Mutational analysis of a minibinder against a bacterial DUF5069 domain-containing protein

The target is a bacterial DUF5069 domain-containing protein.

Target sequence: MKNVGLRSPSEQVGGFVYFGRMVDQMRAHASGQLPPDYQANLGKGLDELCVNFLGVSYNLVVQYVSEGLSDEAILQSCFGMGHRPSEAEIYNLHVERIHA

Starting binder sequence: MDEEEELRELVRKVLEKVMKVEEKVKEGEEDIKEEIEEVKILVSELRRRVRRNRGFPERVIEYMIFIVELIMEILEEIERKMAEQ

Backbone model:
Amino acid sequence: MKNVGLRSPSEQVGGFVYFGRMVDQMRAHASGQLPPDYQANLGKGLDELCVNFLGVSYNLVVQYVSEGLSDEAILQSCFGMGHRPSEAEIYNLHVERIHA
Amino acid sequence: MDEEEELRELVRKVLEKVMKVEEKVKEGEEDIKEEIEEVKILVSELRRRVRRNRGFPERVIEYMIFIVELIMEILEEIERKMAEQ
Repeated sequence: MKNVGLRSPSEQVGGFVYFGRMVDQMRAHASGQLPPDYQANLGKGLDELCVNFLGVSYNLVVQYVSEGLSDEAILQSCFGMGHRPSEAEIYNLHVERIHA
Repeated sequence: MDEEEELRELVRKVLEKVMKVEEKVKEGEEDIKEEIEEVKILVSELRRRVRRNRGFPERVIEYMIFIVELIMEILEEIERKMAEQ
């Protein structure tokens, strides 16, 4: 089990990809279960792109995680402080799996 | 802006293909290397087009870059999983 219980980058929270993976990494880090290579990349790469797209800082999301909020509550808080993705943006992220 | 709409559709289609391959790997399907190489070619084309289209709104470019990088990460994880099998 390769990524220590982390969700795939493709999994969604409220229709938004990657966010759940990023929060999983934050929670694993907070519990001392995140491998060193993952720790070195926190807040960089996809994490940086994700929070920039939402219009919030990485550390603001870390703060919400430390407060014990659910995935959906954290995402809604980000929408309130930053930018909610448009329906067009969400449409492009929503992929129907016709045959699994 | 026909080209913007066309590029958004390409982004969605490539993401769809990658997630389909991801599902096949999870189900243990073998002999998907050709499909993976096909997707890599599409991702390369997508990256090139996103880099060229500087006339789009900054928000659109930001979105497209985010999704392209996401696709690349999914592909890397797929290949890692296959190497572990």

All structures and binding outcomes described here are predicted, and none has been measured.

Per the model, the combination E62Y, E69R and I74R probably lowers affinity greatly relative to the starting design, the first incumbent. In that design, Glu62, Glu69 and Ile74 of binder helix 3 rest on target Phe53, Leu49 and the Pro9–Ser10 loop segment, respectively. The variant cannot be placed reliably on the target, perhaps because two long, charged arginines suit these partly nonpolar surfaces poorly.

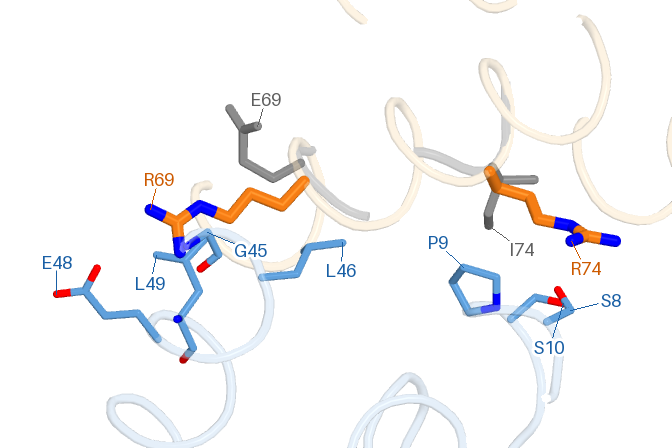
I74R and E69R laid onto the earlier pose near target Pro9, Ser10 and Leu49, with old side chains gray, new ones orange and target residues blue. Here and below, any dashes link polar atoms that lie close in one sampled model; the discussion ignores those that don't recur across predictions.

The next variant carries K20E, E23R and I74T, and predicted binding improves. Binder positions 20 and 23, on helix 1, make no lasting target contact before or after. Binder Thr74 only grazes target Ser8, Pro9 and Ser10. A smaller, polar side chain may suit this serine-bearing loop, but the contacts do not establish the cause. All three mutations pass into the new incumbent.

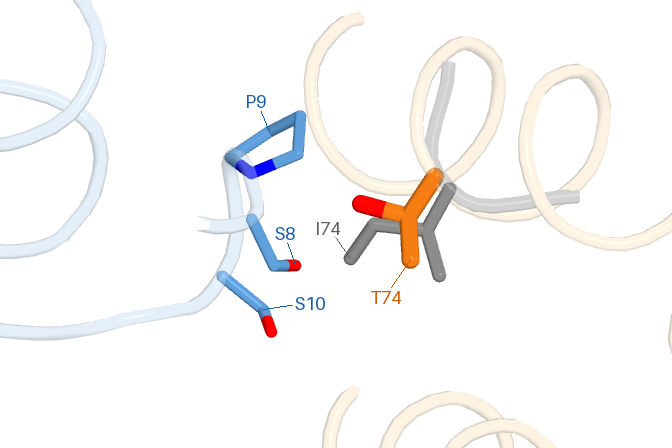
I74T beside target Ser8, Pro9 and Ser10.

Together, R59Q, T74M and E77M are predicted to render the binder much less potent. On binder helix 3, Gln59 hydrogen-bonds to target His83 but gives up the arginine's bond to the target Phe53 backbone. Binder Met77 still meets target Pro9 and Arg21, yet cannot form the glutamate's salt bridge to Arg21. Binder Met74 settles against target Pro9 and Ser10, while binder Glu22 loses its hydrogen bond to Ser10. The polar losses plausibly outweigh the added packing.

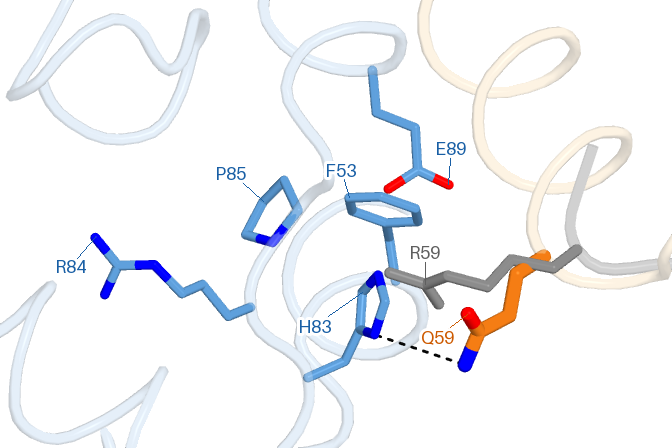
R59Q with target Phe53, His83 and Glu89.

Incorporating R8Q, R12N and E69D is expected to reduce affinity sharply. In the incumbent, Arg8 of helix 1 forms a salt bridge with target Glu89, Arg12 lies against target Tyr91, and Glu69 contacts target Leu46 and Leu49. No dependable complex emerges for the variant. Removing the charge pair and shortening all three side chains could each contribute.

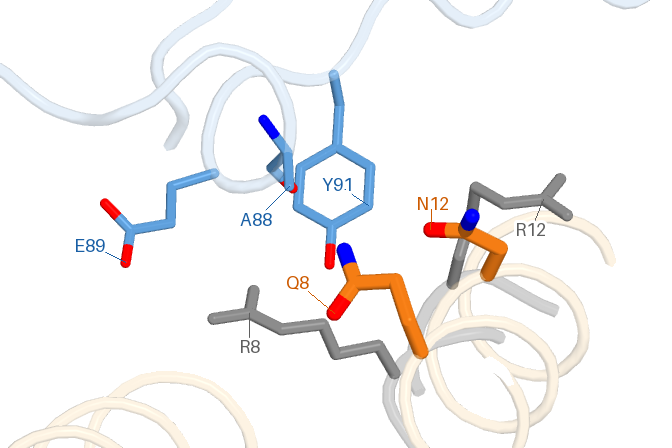
R12N and R8Q laid onto the earlier pose near target Ala88, Glu89 and Tyr91.

Relative to the incumbent, R12N, E22Q and E84Q seem to disfavor complex formation in the model. Binder Asn12 leaves target Tyr91 and only brushes target Asn92 and Leu93. Binder Gln22 preserves the hydrogen bonds to target Ser8 and Ser10, and binder Gln84 trades a faint contact with target Lys2 for a bond to the target Met1 backbone. Reduced packing at position 12, or weaker bonds from a neutral residue 22, may be responsible.

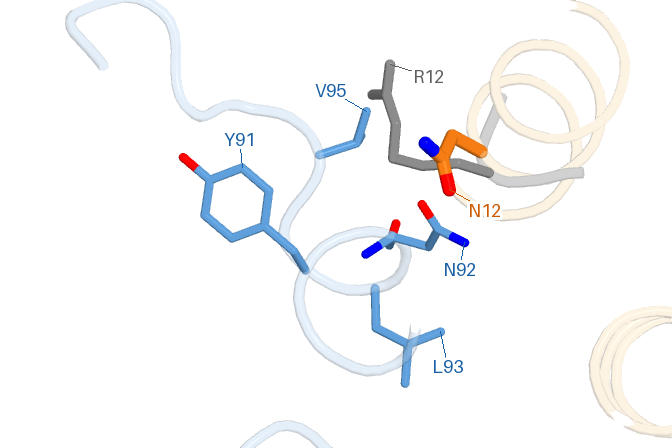
R12N with target Tyr91, Asn92 and Leu93.

According to the model, E62M, E69A and E73Q, all on binder helix 3, probably boost affinity. Whereas binder Glu62 has no stable partner, Met62 packs against target Asn52 and Phe53, and its flexible, nonpolar side chain is a reasonable match for an aromatic ring. Binder Ala69 releases target Leu49 but retains target Leu46, which binder Gln73 also continues to touch. Removing acidic groups beside this hydrophobic patch may help, although no mutation is tested alone. All three are carried forward in the new incumbent.

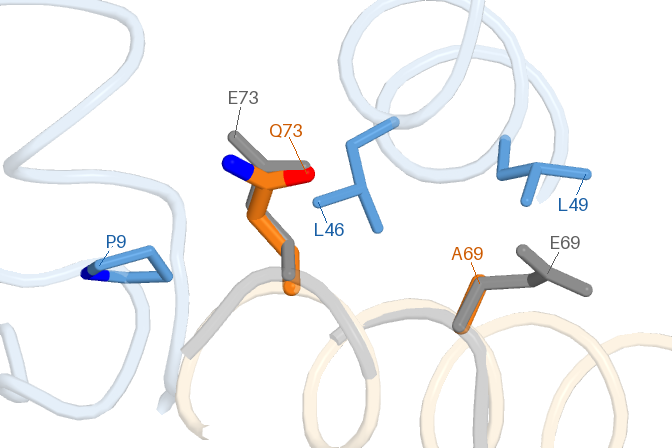
E69A and E73Q with target Pro9, Leu46 and Leu49.

For E22Y, A69K and L70G, the computed consequence is that binding worsens greatly. The incumbent's Leu70 sits against target Pro9, Val17 and Tyr18, and glycine both removes that side chain and tends to destabilize helices. The variant also replaces the carboxylate bonded to target Ser8 and Ser10 and puts a charge at the position facing target Leu46. Its placement is too uncertain to assign new contacts.

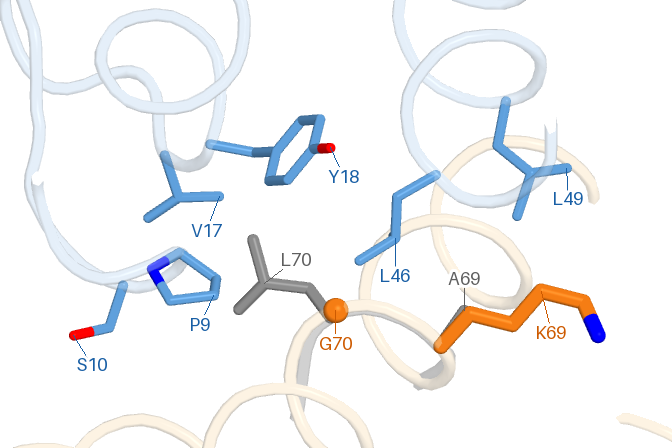
L70G and A69K laid onto the earlier pose near target Pro9, Val17, Tyr18 and Leu46.

L7M, R59Y and I67V render the binder less potent in the prediction. Binder Tyr59 lies against target Arg84, abandoning the arginine's contacts with target Phe53 and His83, and the binder shifts. Binder Val67 loses a marginal contact with target Val17, while binder position 7 stays off the interface. Loss of the arginine's backbone hydrogen bond is a plausible cause.

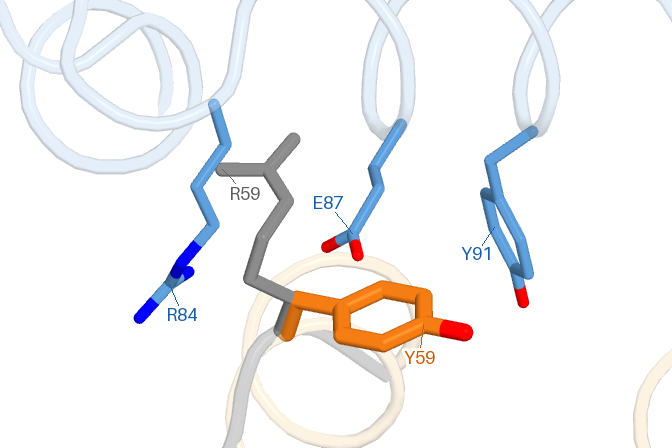
R59Y near target Arg84, Glu87 and Tyr91, with the old binder laid onto the new pose.

Introducing R12K, Y63Q and F66L is predicted to reduce affinity severely. The incumbent's Phe66 occupies a hydrophobic site formed by target Phe16, Val17, Tyr18, Leu46, Leu49 and Cys50. Its Tyr63 meets target Phe53 and Glu89, whereas its Arg12 is now peripheral. The variant has no credible bound arrangement, possibly because it loses both aromatic rings.

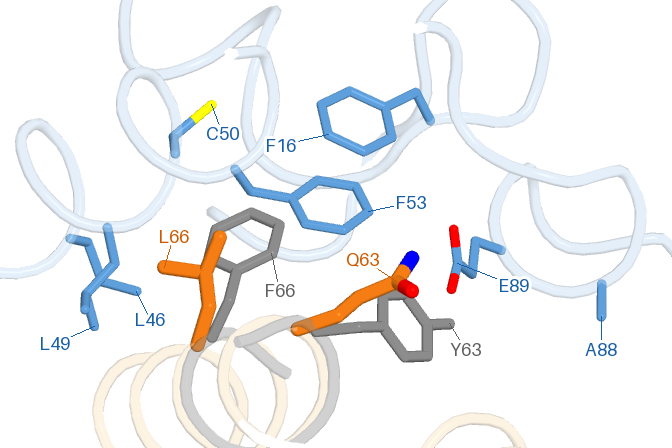
F66L and Y63Q laid onto the earlier pose near target Phe16, Leu49, Phe53 and Glu89.

Compared with the incumbent, L7M, R59Y and L70V appear to disfavor the modelled complex. Binder Met7 remains out of contact and Val70 keeps the leucine's partners, but Tyr59 only skims target Phe53. The binder moves, bringing its Leu15 and Ile67 onto target Val17 and bonding its Thr74 to the target Ser10 backbone. These gains apparently fail to offset the separation of binder Arg8 and Tyr63 from target Glu89 and the lost bond from binder Glu22 to target Ser10.

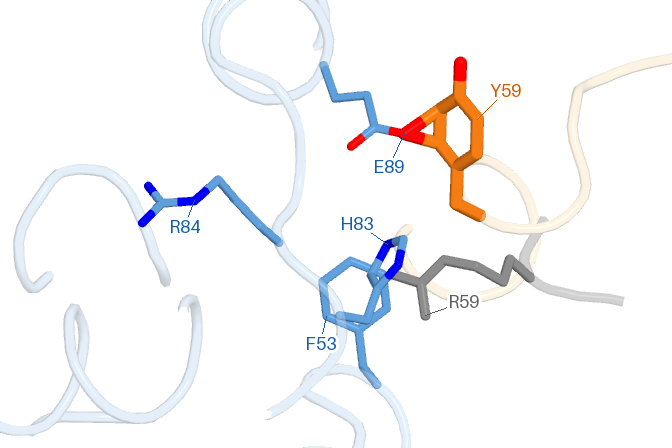
R59Y with target Phe53, His83, Arg84 and Glu89.

Per the model, R12K, L15Y and R59Y probably lower affinity by a wide margin. Binder Lys12 remains peripheral. Binder Tyr15 exchanges target Tyr91 for Val17 and Leu93 and hydrogen-bonds to target Gln12 and the Ser10 backbone, while binder Tyr59 bonds to target His83 and Glu89. However, the bond to the target Phe53 backbone and the salt bridge of binder Arg8 both disappear. Given the gains, the contacts do not readily explain so large a decline.

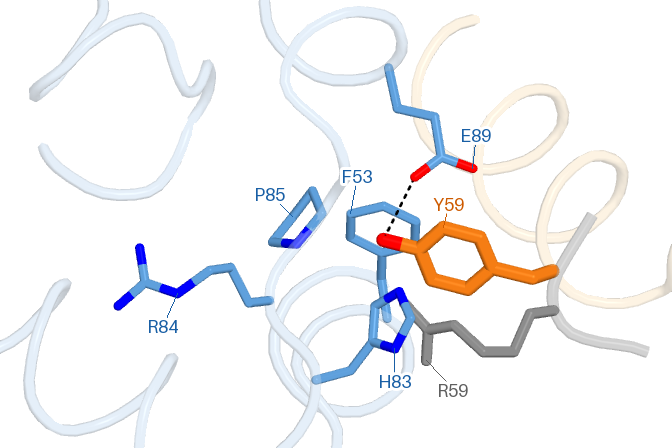
R59Y with target Phe53, His83, Pro85 and Glu89.

With L15Y, Y63Q and L70V, predicted binding worsens. Binder Tyr15 again bonds to target Ser10 and Gln12, binder Gln63 adds a bond to the target Glu89 backbone, and binder Val70 retains the leucine's partners. Target Glu89 switches its salt bridge from binder Arg8 to binder Arg59. The cost may arise away from the mutations, since binder Phe66 loses target Leu46 and binder Glu22 loses its bond to target Ser10.

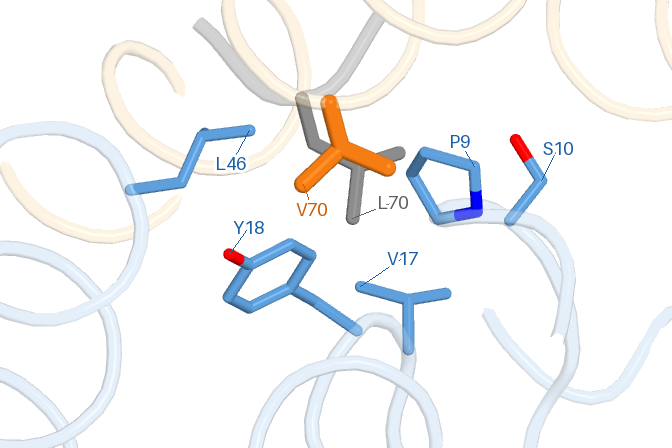
L70V with target Pro9, Val17 and Tyr18.

E58K, F66L and A69E are computed to make the binder far less potent. The incumbent's Glu58 has no persistent target contact, and the variant yields no trustworthy complex. Leucine at binder position 66 may underfill the hydrophobic site, while Glu69 restores a charge near target Leu46. Earlier incumbents dock with Glu69, which casts more suspicion on F66L without isolating it.

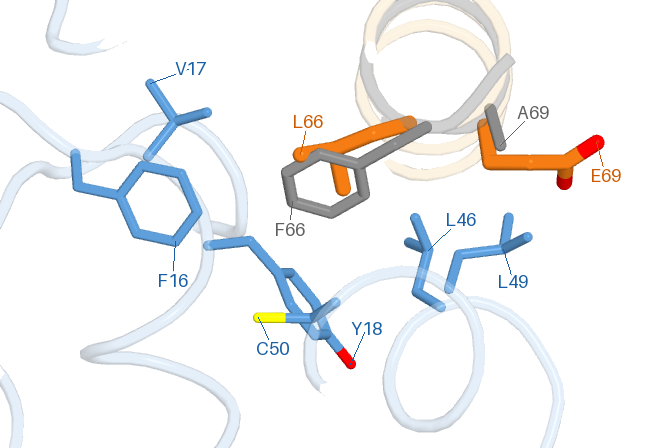
F66L and A69E laid onto the earlier pose near target Phe16, Tyr18, Leu46 and Leu49.

Incorporating K26Y, Y63K and E77M is expected to cut affinity steeply. The incumbent's Lys26, on helix 1, only brushes target Ser8 and Glu11. The other mutations remove the ring that lies on target Phe53 and the charge that pairs with target Arg21. Either loss could matter, but the variant's binding mode remains unresolved.

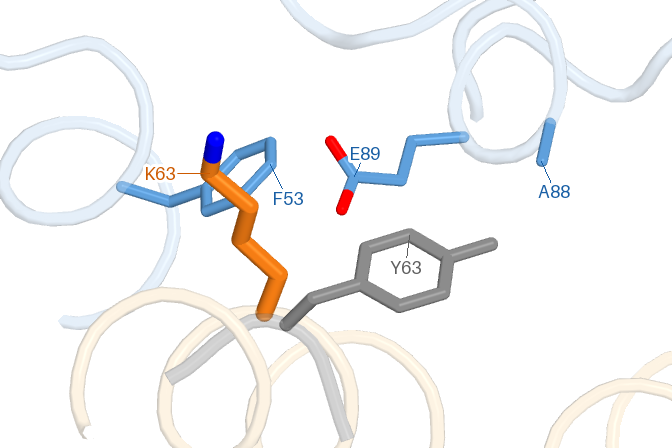
Y63K laid onto the earlier pose near target Phe53, Ala88 and Glu89.

Against the incumbent, L10M, R59Y and Y63L seem to disfavor predicted complex formation strongly. Binder position 10 stays outside the interface. Binder Tyr59 makes only glancing contact with target Phe53 and Glu87, and binder Leu63 keeps target Phe53 but exchanges Glu89 for Tyr91. The binder is displaced and its Arg8 salt bridge breaks, suggesting that its Arg59 and Tyr63 help set its orientation.

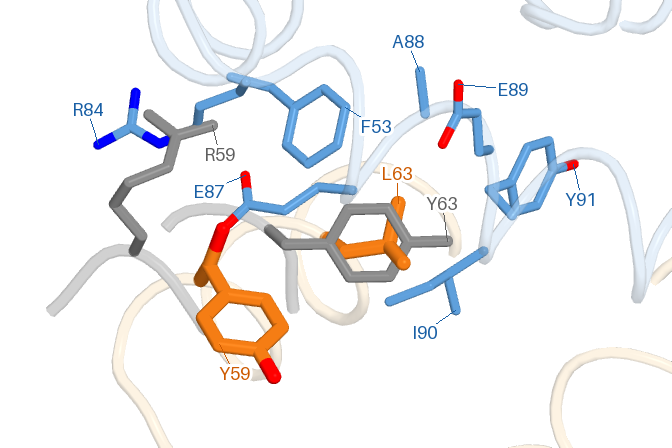
R59Y and Y63L with target Phe53, Glu87, Glu89 and Tyr91.

The model indicates that E16W, M62Y and T74W probably lower affinity substantially. Binder Trp16 reaches target Ile98 and His99, and binder Trp74 leans on target Ser10, but binder Tyr62 loses the methionine's packing. Target Glu89 again pairs with binder Arg59 instead of Arg8. Binder Glu22 also loses its bond to target Ser10, perhaps because tryptophan crowds that loop.

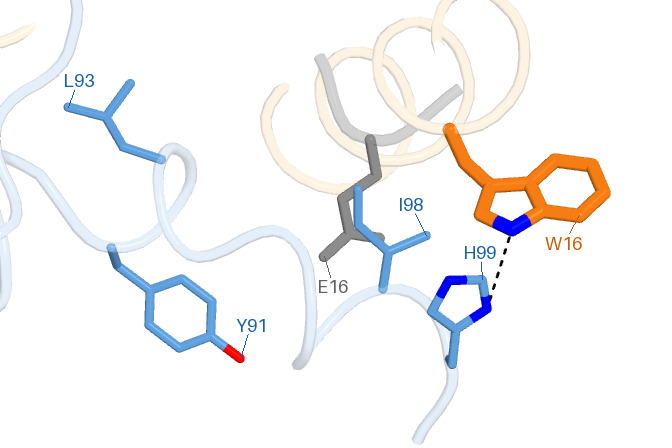
E16W with target Tyr91, Leu93, Ile98 and His99.

In the case of R8E, R59Q and F66V, computed binding worsens markedly. No reliable pose is obtained, so any explanation rests on the incumbent. Binder Glu8 would face the like charge of target Glu89, binder Gln59 may again miss the target Phe53 backbone, and the small, branched valine is unlikely to fill the site occupied by binder Phe66.

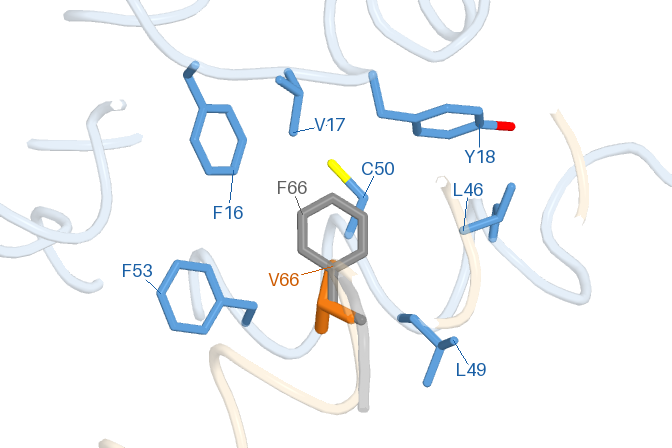
F66V laid onto the earlier pose near target Phe16, Tyr18, Leu46, Leu49 and Cys50.

R59W, M62L and Y63H are predicted to leave the binder much less potent. Binder Trp59 packs against target Phe53, His83 and Glu89, but hydrogen-bonds to His83 instead of the Phe53 backbone. Binder Leu62 scarcely reaches target Phe53, while binder His63 keeps the tyrosine's partners. Thinner packing, the missing backbone bond and the accompanying loss of the binder Arg8 salt bridge may all contribute.

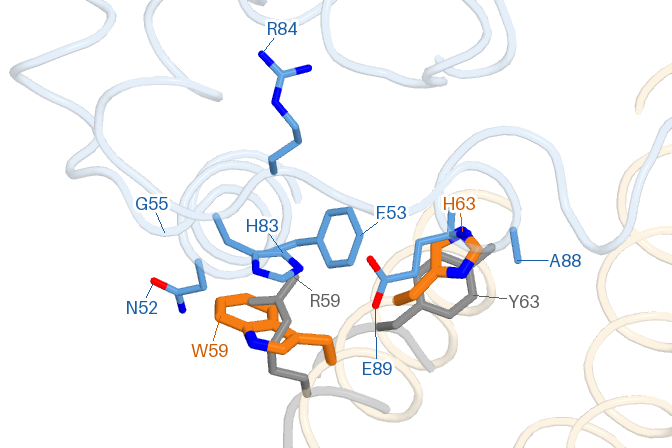
R59W and Y63H with target Phe53, His83 and Glu89.

The best design overall carries K20E, E23R, E62M, E69A, E73Q and I74T. It is predicted to bind far better than the starting design, and its interface is modelled with confidence.

Final binder sequence: MDEEEELRELVRKVLEKVMEVERKVKEGEEDIKEEIEEVKILVSELRRRVRRNRGFPERVIMYMIFIVALIMQTLEEIERKMAEQ

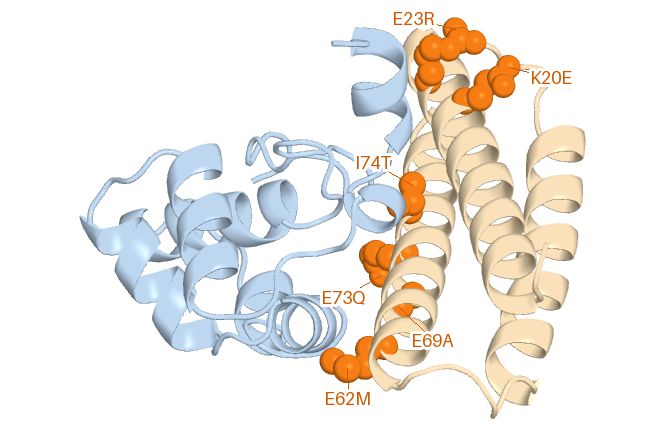
The final complex, with the target pale blue, the binder pale orange and side chains that differ from the start as orange spheres.

The predictions favor a binder whose helix 3 presents a largely hydrophobic center. This comprises an aromatic Phe66 in the site bounded by target Phe16, Tyr18, Leu46 and Leu49, an aliphatic Leu70 against target Pro9, Val17 and Tyr18, and Ile65 on target Leu49. A flexible Met62 and an aromatic Tyr63 on the binder cover target Phe53. Uncharged Ala69 and Gln73 are favored beside target Leu46, as is a small Thr74 near target Ser10, while binder Leu15 and Met19 add packing on target Tyr91.

Around this center, the favored polar links join binder Arg8 to target Glu89, binder Glu22 to target Ser8 and Ser10, binder Arg59 to the target Phe53 backbone, and binder Glu77 to target Arg21. Because mutations are always tested in groups, these individual preferences remain inferences. On the binder, the predictions argue against shrinking Phe66 or Leu70, replacing Arg59 or Tyr63, placing charge at position 69 or bulk at position 74, and gaining peripheral contacts at the expense of the existing polar links.